# Reading a minibinder interface, one variant at a time

The target was a bacterial stress-response A/B barrel domain-containing protein: MIRHIVFWKLKSEAEGATAKENGQKMVDAFHALAGKIPGLLSIESGLNFNKAELGNGDVEYDIALDTTFHTKAALDVYQNHPEHLAIVSFVKKVVTERRAVDFEF

The starting design was a 68-residue minibinder: QSQEELNREDEKYIAAVSRAIEDFEERRRAAAGRGDEEEAAEHAELVRLLREMRAETEERLRRRRAAQ

This is the structural model for those sequences.
């Protein structure tokens, strides 16, 4: 199996919305992919509850995504899926930093 | 987003789906060879869904190109 983990820092404001609002839009959009992509086994996203103010430029990340897949090919399907690409387009407008790791388990 | 970008995205998606179909078909055949009917059926269902997704995307791409 494959695990794909991503962390982001949010802009304080973007797209007419706050970091918290944009982070929640990202969380909701990722969760809406559940059950839509063959080989996507699990998808969970959430805002960092240890930050009082999201998008404040601190070292801590604002939002995380944790996904699992059957295989590397299934991860590639997910990354190229039209609904995922739409999420990526929004993400690029609202984040300042992205870190990711992909590993087998 | 331009029509050309949408066409490139669909082409990449079709290629990724095609690779996943091949991978899961190989896994299905290996599971069947071991007598694992449940695993073979699971992979067969994934292939069926991936083929439907590919066909829908191929049709969308074909329609978009015909309108350009």
């Amino acid at each position: 199996m494959i695990r794909h983990i991503v962390f982001w820092k949010l802009k304080s404001e973007a797209e007419g919305a706050t970091a918290k609002e944009n982070g929640q839009k990202m969380v909701d959009a990722f969760h809406a992919l559940a059950g839509k992509i063959p080989g996507l086994l699990s998808i969970e996203s959430g805002l960092n509850f240890n930050k009082a103010e999201l998008g404040n430029g601190d070292v801590e990340y604002d939002i995380a995504l944790d996904t699992t897949f059957h295989t590397k090919a299934a991860l590639d399907v997910y990354q190229n899926h039209p609904e995922h690409l739409a999420i990526v387009s929004f993400v690029k407008k609202v984040v300042t930093e992205r870190r990711a790791v992909d590993f087998e388990f | 987003q331009s029509q050309e970008e949408l066409n490139r995205e669909d082409e990449k998606y079709i290629a990724a789906v095609s690779r996943a179909i091949e991978d899961f078909e190989e896994r299905r055949r290996a599971a069947a060879g071991r007598g694992d009917e449940e695993e073979a059926a699971e992979h067969a269902e994934l292939v069926r869904l991936l083929r439907e997704m590919r066909a829908e995307t191929e049709e969308r791409l074909r329609r978009r190109r015909a309108a350009q």

The site combined a helical stretch of the target, from A73 to L85, with loop residues P38, H70 and T71. The binder's first helix lay along that stretch, with Y13, A16, V17 and A20 facing it. Binder R19 formed a salt bridge with target D76, while binder D23, F24 and R27 gathered around target T71. The binder's second helix covered target P38 with L46, L49, L50 and M53.

Every structure and binding outcome here came from computation rather than experiment. Each variant was built on and compared with the reference, meaning the best design up to that point. Mutations always refer to binder residues.

## 1. K12→R

The K12→R variant outperformed the starting design in predicted binding and became the reference. Lysine and arginine both only grazed target N80 from this first-helix position, and both carry a positive charge, so the contacts did not explain the gain.

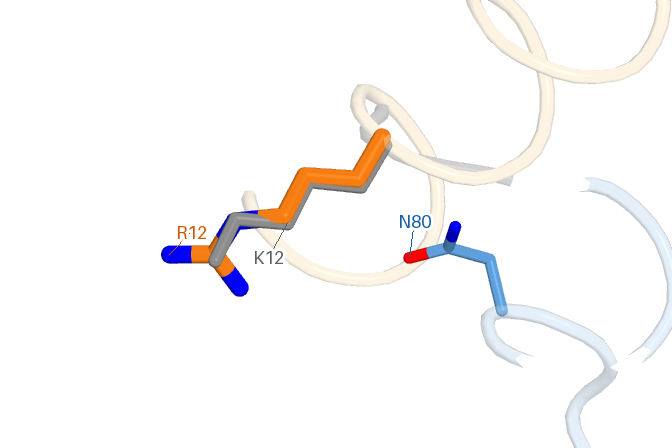
K12→R near target N80, with the old side chain in gray, the new one in orange and the target in blue. In every panel, a dashed line is a polar contact in that particular model; the description keeps to bonds found in a majority of the models.

## 2. E9→Q

With E9→Q, predicted binding came out stronger than for the reference, and the mutation was kept. Both side chains rested against target L85 from early in the first helix. Glutamine has much the same shape as glutamate without the charge, which may have suited that hydrophobic neighbor better.

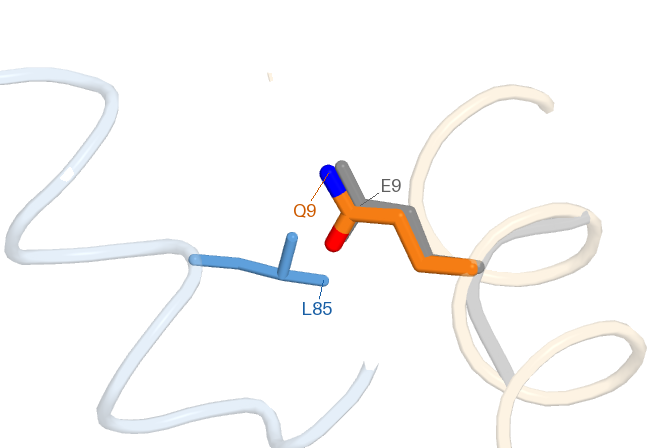
E9→Q beside target L85.

## 3. R27→Q

The R27→Q variant, modelled in complex with the target, was seemingly a weaker binder and was set aside. Arginine had leaned on target T71 from late in the first helix, whereas the shorter glutamine hardly reached it. The lost contact may have contributed, though it need not have been the whole cause.

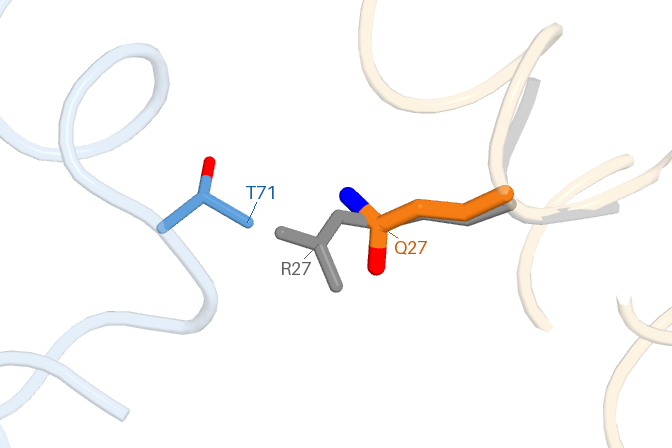
R27→Q beside target T71.

## 4. V17→A

The V17→A variant's predicted binding fell far below that of the reference. Valine, midway along the first helix, had sat against target V77, which alanine scarcely touched. Binder Y13 picked up V77 and binder M53 reached target H81, but apparently neither made up for the missing hydrophobic bulk.

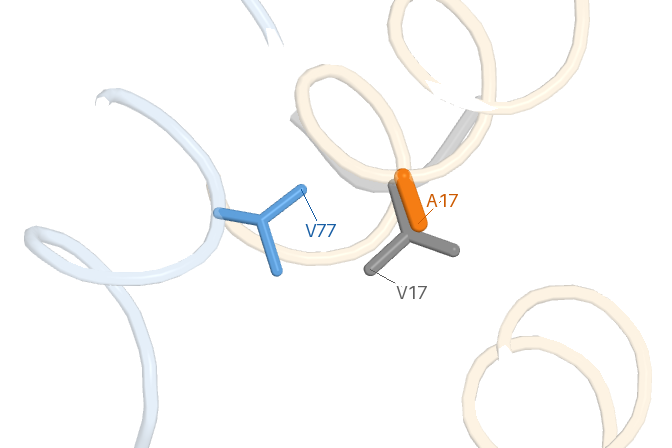
V17→A opposite target V77.

## 5. A20→V

With A20→V, predicted binding came out far weaker. The first-helix alanine had nestled against target A73, and the valine variant could not be placed reliably on the target. The two helices probably approached too closely here to admit a branched side chain.

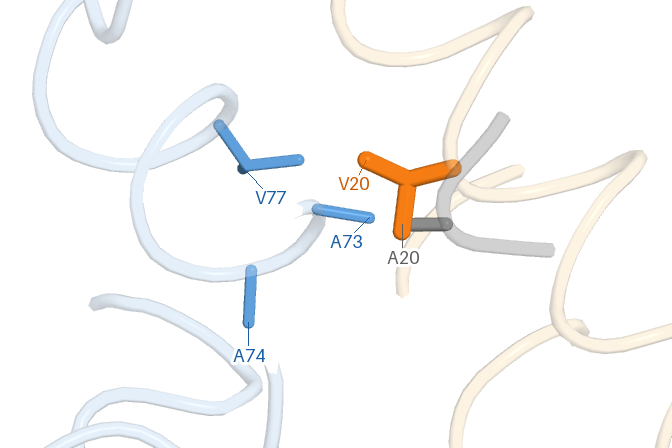
A20→V with target A73, A74 and V77.

## 6. Y13→T

Modelled with the target, the Y13→T variant appeared to be a much weaker binder. Tyrosine had spread across target N80, H81 and P82. Threonine held on to N80 and hydrogen-bonded to its backbone but lost the other two, while binder M53 shifted from target P38 to V77 and H81. The new bond seemed a poor trade for the ring's broad coverage.

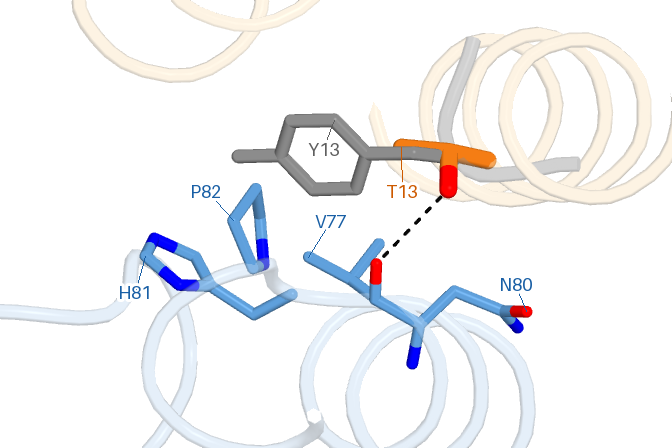
Y13→T with target V77, N80, H81 and P82.

## 7. Y13→H

The Y13→H variant's predicted binding paralleled that of the reference, so tyrosine stayed. Histidine preserved the contacts with target N80, H81 and P82 and added a hydrogen bond to the N80 backbone, while binder M53 gained target H81. A smaller flat ring could apparently do the same job.

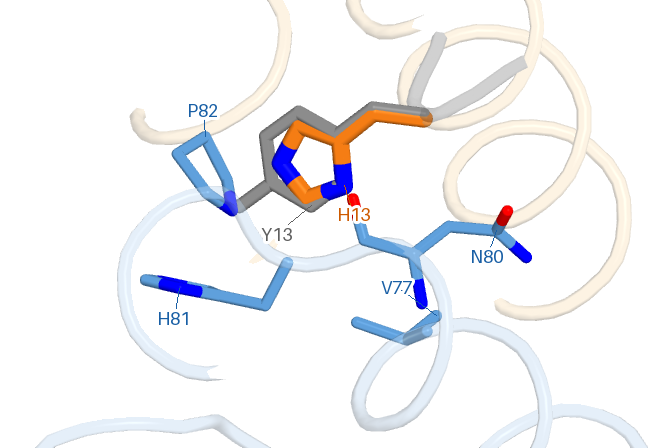
Y13→H with target V77, N80, H81 and P82.

## 8. Y13→W

With Y13→W, computed binding came out far weaker than for the reference. No dependable arrangement of the complex emerged, leaving the new contacts unknown. Tryptophan's double ring may have been too large for the space that tyrosine occupied beside target N80, H81 and P82.

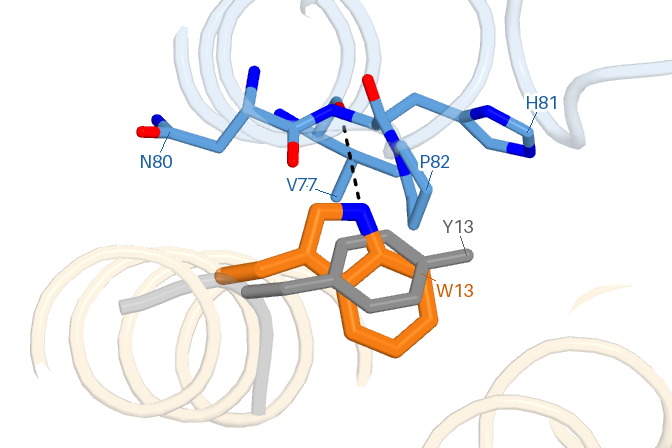
Y13→W with target V77, N80, H81 and P82.

## 9. A31→R

The A31→R variant, modelled in complex, was seemingly no different as a binder and was not kept. Neither residue made a lasting contact with the target from the far end of the first helix, which probably explained why added size and charge mattered so little.

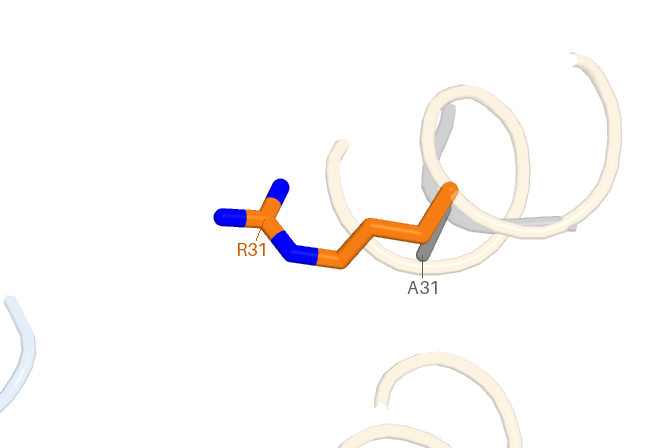
A31→R, with no target residue close enough to be drawn.

## 10. A16→Y

The A16→Y variant underperformed the reference by a wide margin in predicted binding. Alanine had tucked against target D76 and V77, and with tyrosine the binder's position became uncertain. As at position 20, one helical turn away, there was probably room for little more than a methyl group.

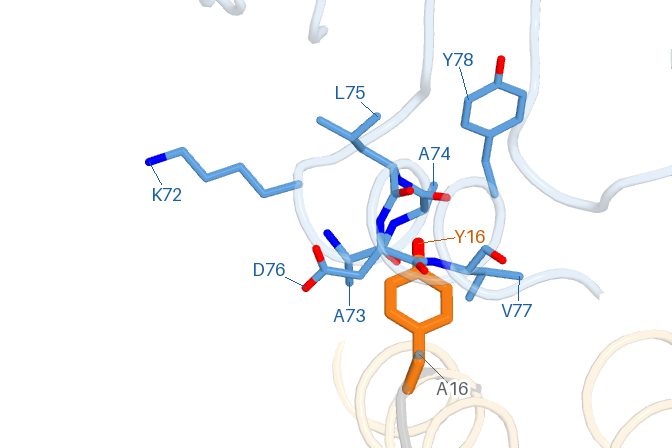
A16→Y laid onto the earlier design's pose, with target residues K72 through Y78.

## 11. Y13→M, V17→L and H43→T

With Y13→M, V17→L and H43→T together, predicted binding came out weaker, and the reference stood. Methionine kept target N80 and H81 but exchanged P82 for V77, which leucine also contacted, as valine had. On the second helix, threonine gave up histidine's faint touch on target H70.

Elsewhere, binder D23 lost target A73, binder L50 lost target V77, and binder M53 gained target H81. Removing the ring at position 13 was a plausible cost, but this variant could not separate the three mutations.

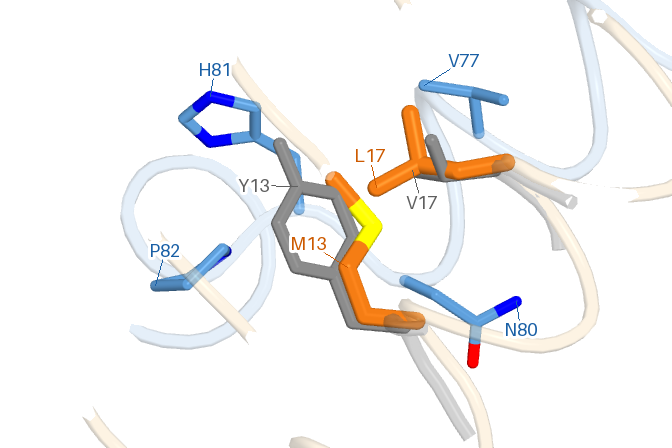
Y13→M and V17→L with target V77, N80, H81 and P82.

## 12. D23→S, F24→A and L49→F

The variant carrying D23→S, F24→A and L49→F was modelled as a far weaker binder, with no trustworthy placement on the target. In the reference, binder D23 had hydrogen-bonded to target T71, binder F24 had lain against target H70 and A74, and binder L49 had met target P38. Shrinking the first two could have removed support, and enlarging the third could have caused crowding, but their shares remained unknown.

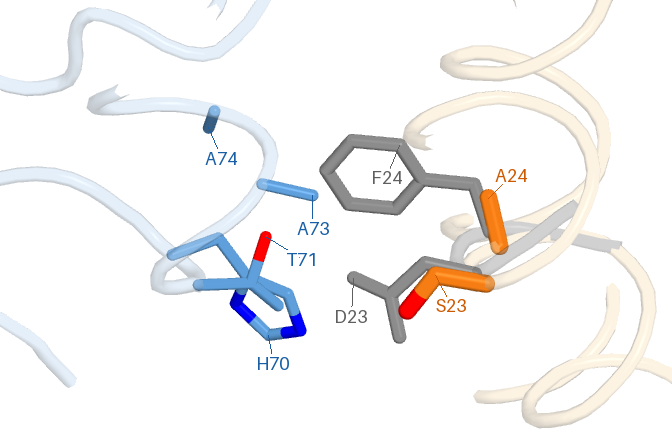
D23→S and F24→A with target H70, T71, A73 and A74.

## 13. Q9→Y, A16→K and R27→N

The Q9→Y, A16→K and R27→N variant trailed far behind the reference in predicted binding and yielded no convincing complex. Binder Q9 had touched target L85, binder A16 had met target D76 and V77, and binder R27 had reached target T71. Lysine might seem a natural partner for D76, but its length may have been a liability in so close a spot. Either of the other mutations could also have hurt.

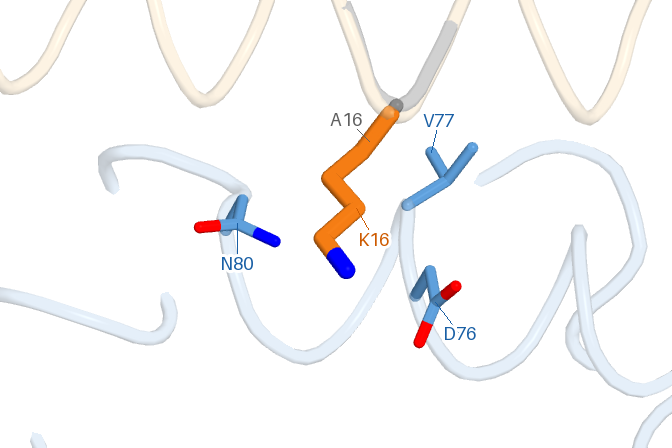
A16→K laid onto the earlier design's pose, with target D76, V77 and N80.

## 14. V17→L

With V17→L alone, predicted binding came out stronger, and this variant became the reference. Leucine pressed against target V77 as valine had, although binder L46 lost its contact with target H70. The progression from alanine through valine to leucine suggested that more hydrophobic bulk filled this space better. It also implied that the setback in variant 11 arose from the accompanying mutations or from the combination.

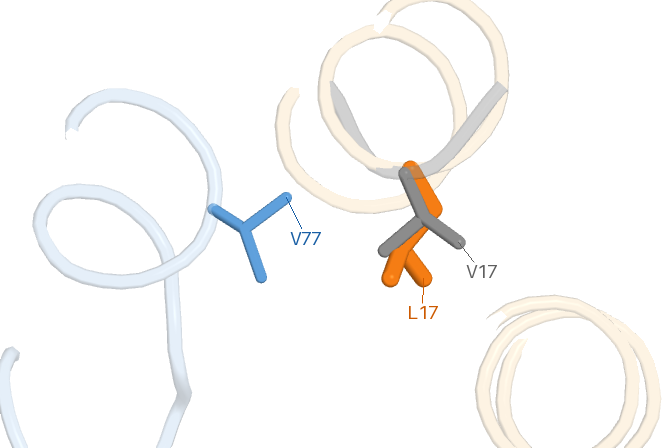
V17→L opposite target V77.

## 15. Y13→F, A16→L and L17→A

The Y13→F, A16→L and L17→A variant looked far weaker when modelled, and its placement was unresolved. Phenylalanine retained the ring that had covered target N80, H81 and P82. The other mutations added bulk beside target D76 and removed it opposite target V77. Both moves echoed unfavorable single mutations, making them the likelier causes, though none was isolated here.

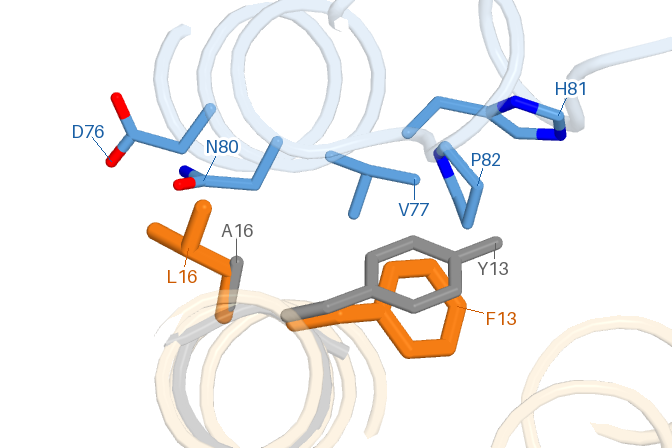
Y13→F and A16→L laid onto the earlier design's pose, with target D76, V77, N80, H81 and P82.

## 16. L50→A

The L50→A variant underperformed the reference in predicted binding. From the second helix, leucine had bridged target P38 and V77, while alanine reached only P38. Around target H70, binder E42 gained a hydrogen bond, binder L46 regained contact and binder F24 lost it. That reshuffling apparently did not replace the bridge.

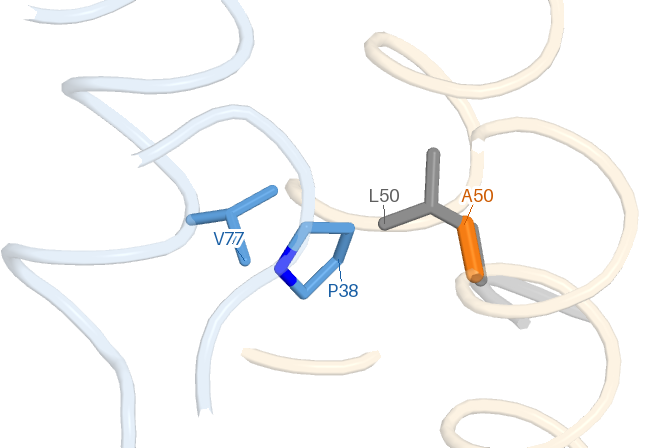
L50→A with target P38 and V77.

## 17. F24→H, L49→N and L50→Y

With F24→H, L49→N and L50→Y, predicted binding came out stronger, and all three were carried forward. Where phenylalanine had touched target H70 and A74, histidine settled against target T71 and hydrogen-bonded to it, as binder D23 let go of that residue. Asparagine maintained the contact with target P38. Tyrosine still spanned target P38 and V77 and added a hydrogen bond to the P38 backbone.

Rings that combine packing with hydrogen bonding may suit these loops, where polar groups are accessible, but no single mutation could take the credit.

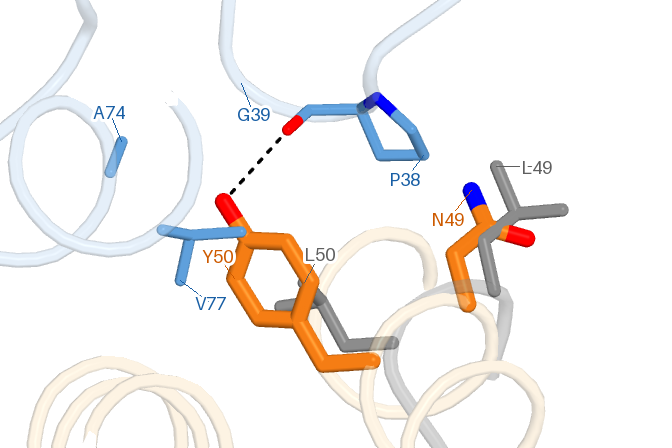
L50→Y and L49→N with target P38, G39, A74 and V77.

## 18. R27→L

The R27→L variant, modelled in complex, seemed to bind about as well as the reference, so arginine stayed. Leucine only brushed target H70 and T71. The hydrogen bond to T71 passed from binder H24 back to binder D23, which left target A73. Binder Y13 also gained target V77, and binder Q9 lost target L85.

Glutamine had likewise loosened the T71 contact and fared worse, though in an earlier reference. That contact alone therefore did not explain this position.

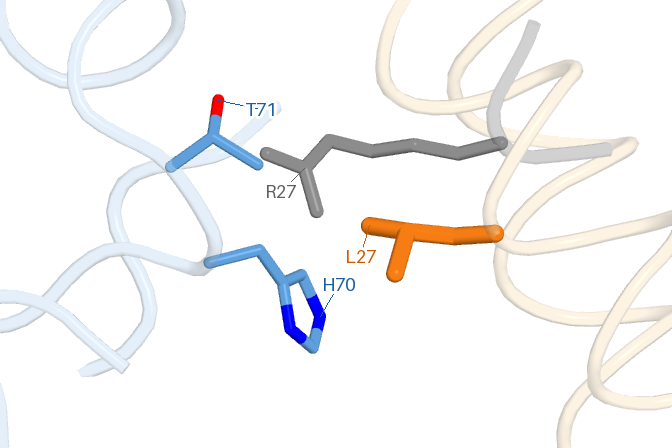
R27→L with target H70 and T71.

## 19. L46→F

The L46→F variant's predicted binding fell short of the reference, and leucine was retained. On the second helix, phenylalanine kept leucine's contacts with target P38 and H70 and added G39. However, binder H24 lost both its packing and its hydrogen bond with target T71, suggesting that the larger ring disturbed a useful neighbor.

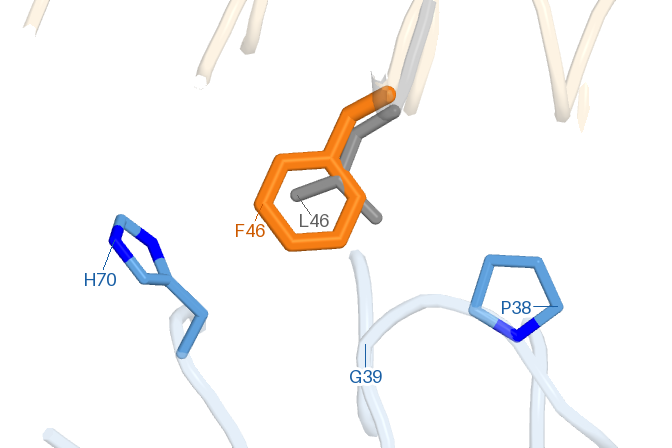
L46→F with target P38, G39 and H70.

## What this target wants from a binder

The best design overall was variant 17, which carried E9→Q, K12→R, V17→L, F24→H, L49→N and L50→Y. It was predicted to bind far better than the start, with a confidently modelled interface.

Its sequence was: QSQEELNRQDERYIAALSRAIEDHEERRRAAAGRGDEEEAAEHAELVRNYREMRAETEERLRRRRAAQ

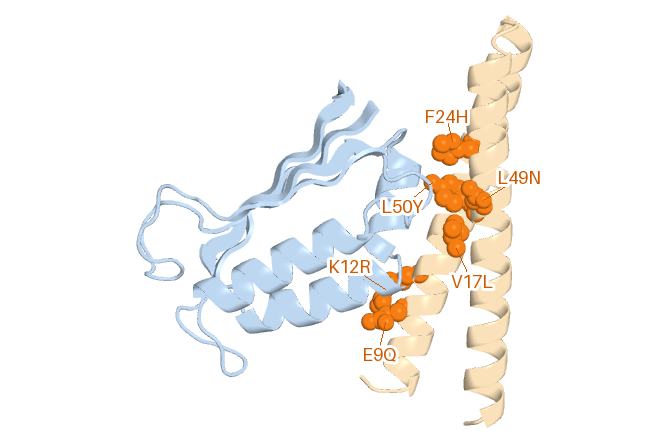
The final complex, with the target in pale blue, the binder in pale orange and side chains that differ from the start as orange spheres.

Along the binder's first helix, the predictions favored a distinct pattern of sizes. Position 13 did best with a single ring, tyrosine or histidine, across target N80, H81 and P82. Position 17 preferred leucine against target V77, flanked by small alanines at 16 and 20 facing target D76 and A73. Neutral glutamine at 9 was favored beside target L85, as was arginine at 12 for reasons the contacts left open. The salt bridge from binder R19 to target D76 remained in the final design, but its value was never tested.

At the target's loops, the predictions favored leucine at binder position 46 and a side chain at 50 large enough to span target P38 and V77. Binder H24, N49 and Y50 were favored as a set, with hydrogen bonds to target T71 and the P38 backbone. Position 27 accepted arginine or leucine.

The changes to avoid, by the same predictions, were added bulk at binder positions 16 and 20, alanine at 17 or 50, threonine or tryptophan at 13, glutamine at 27 and phenylalanine at 46.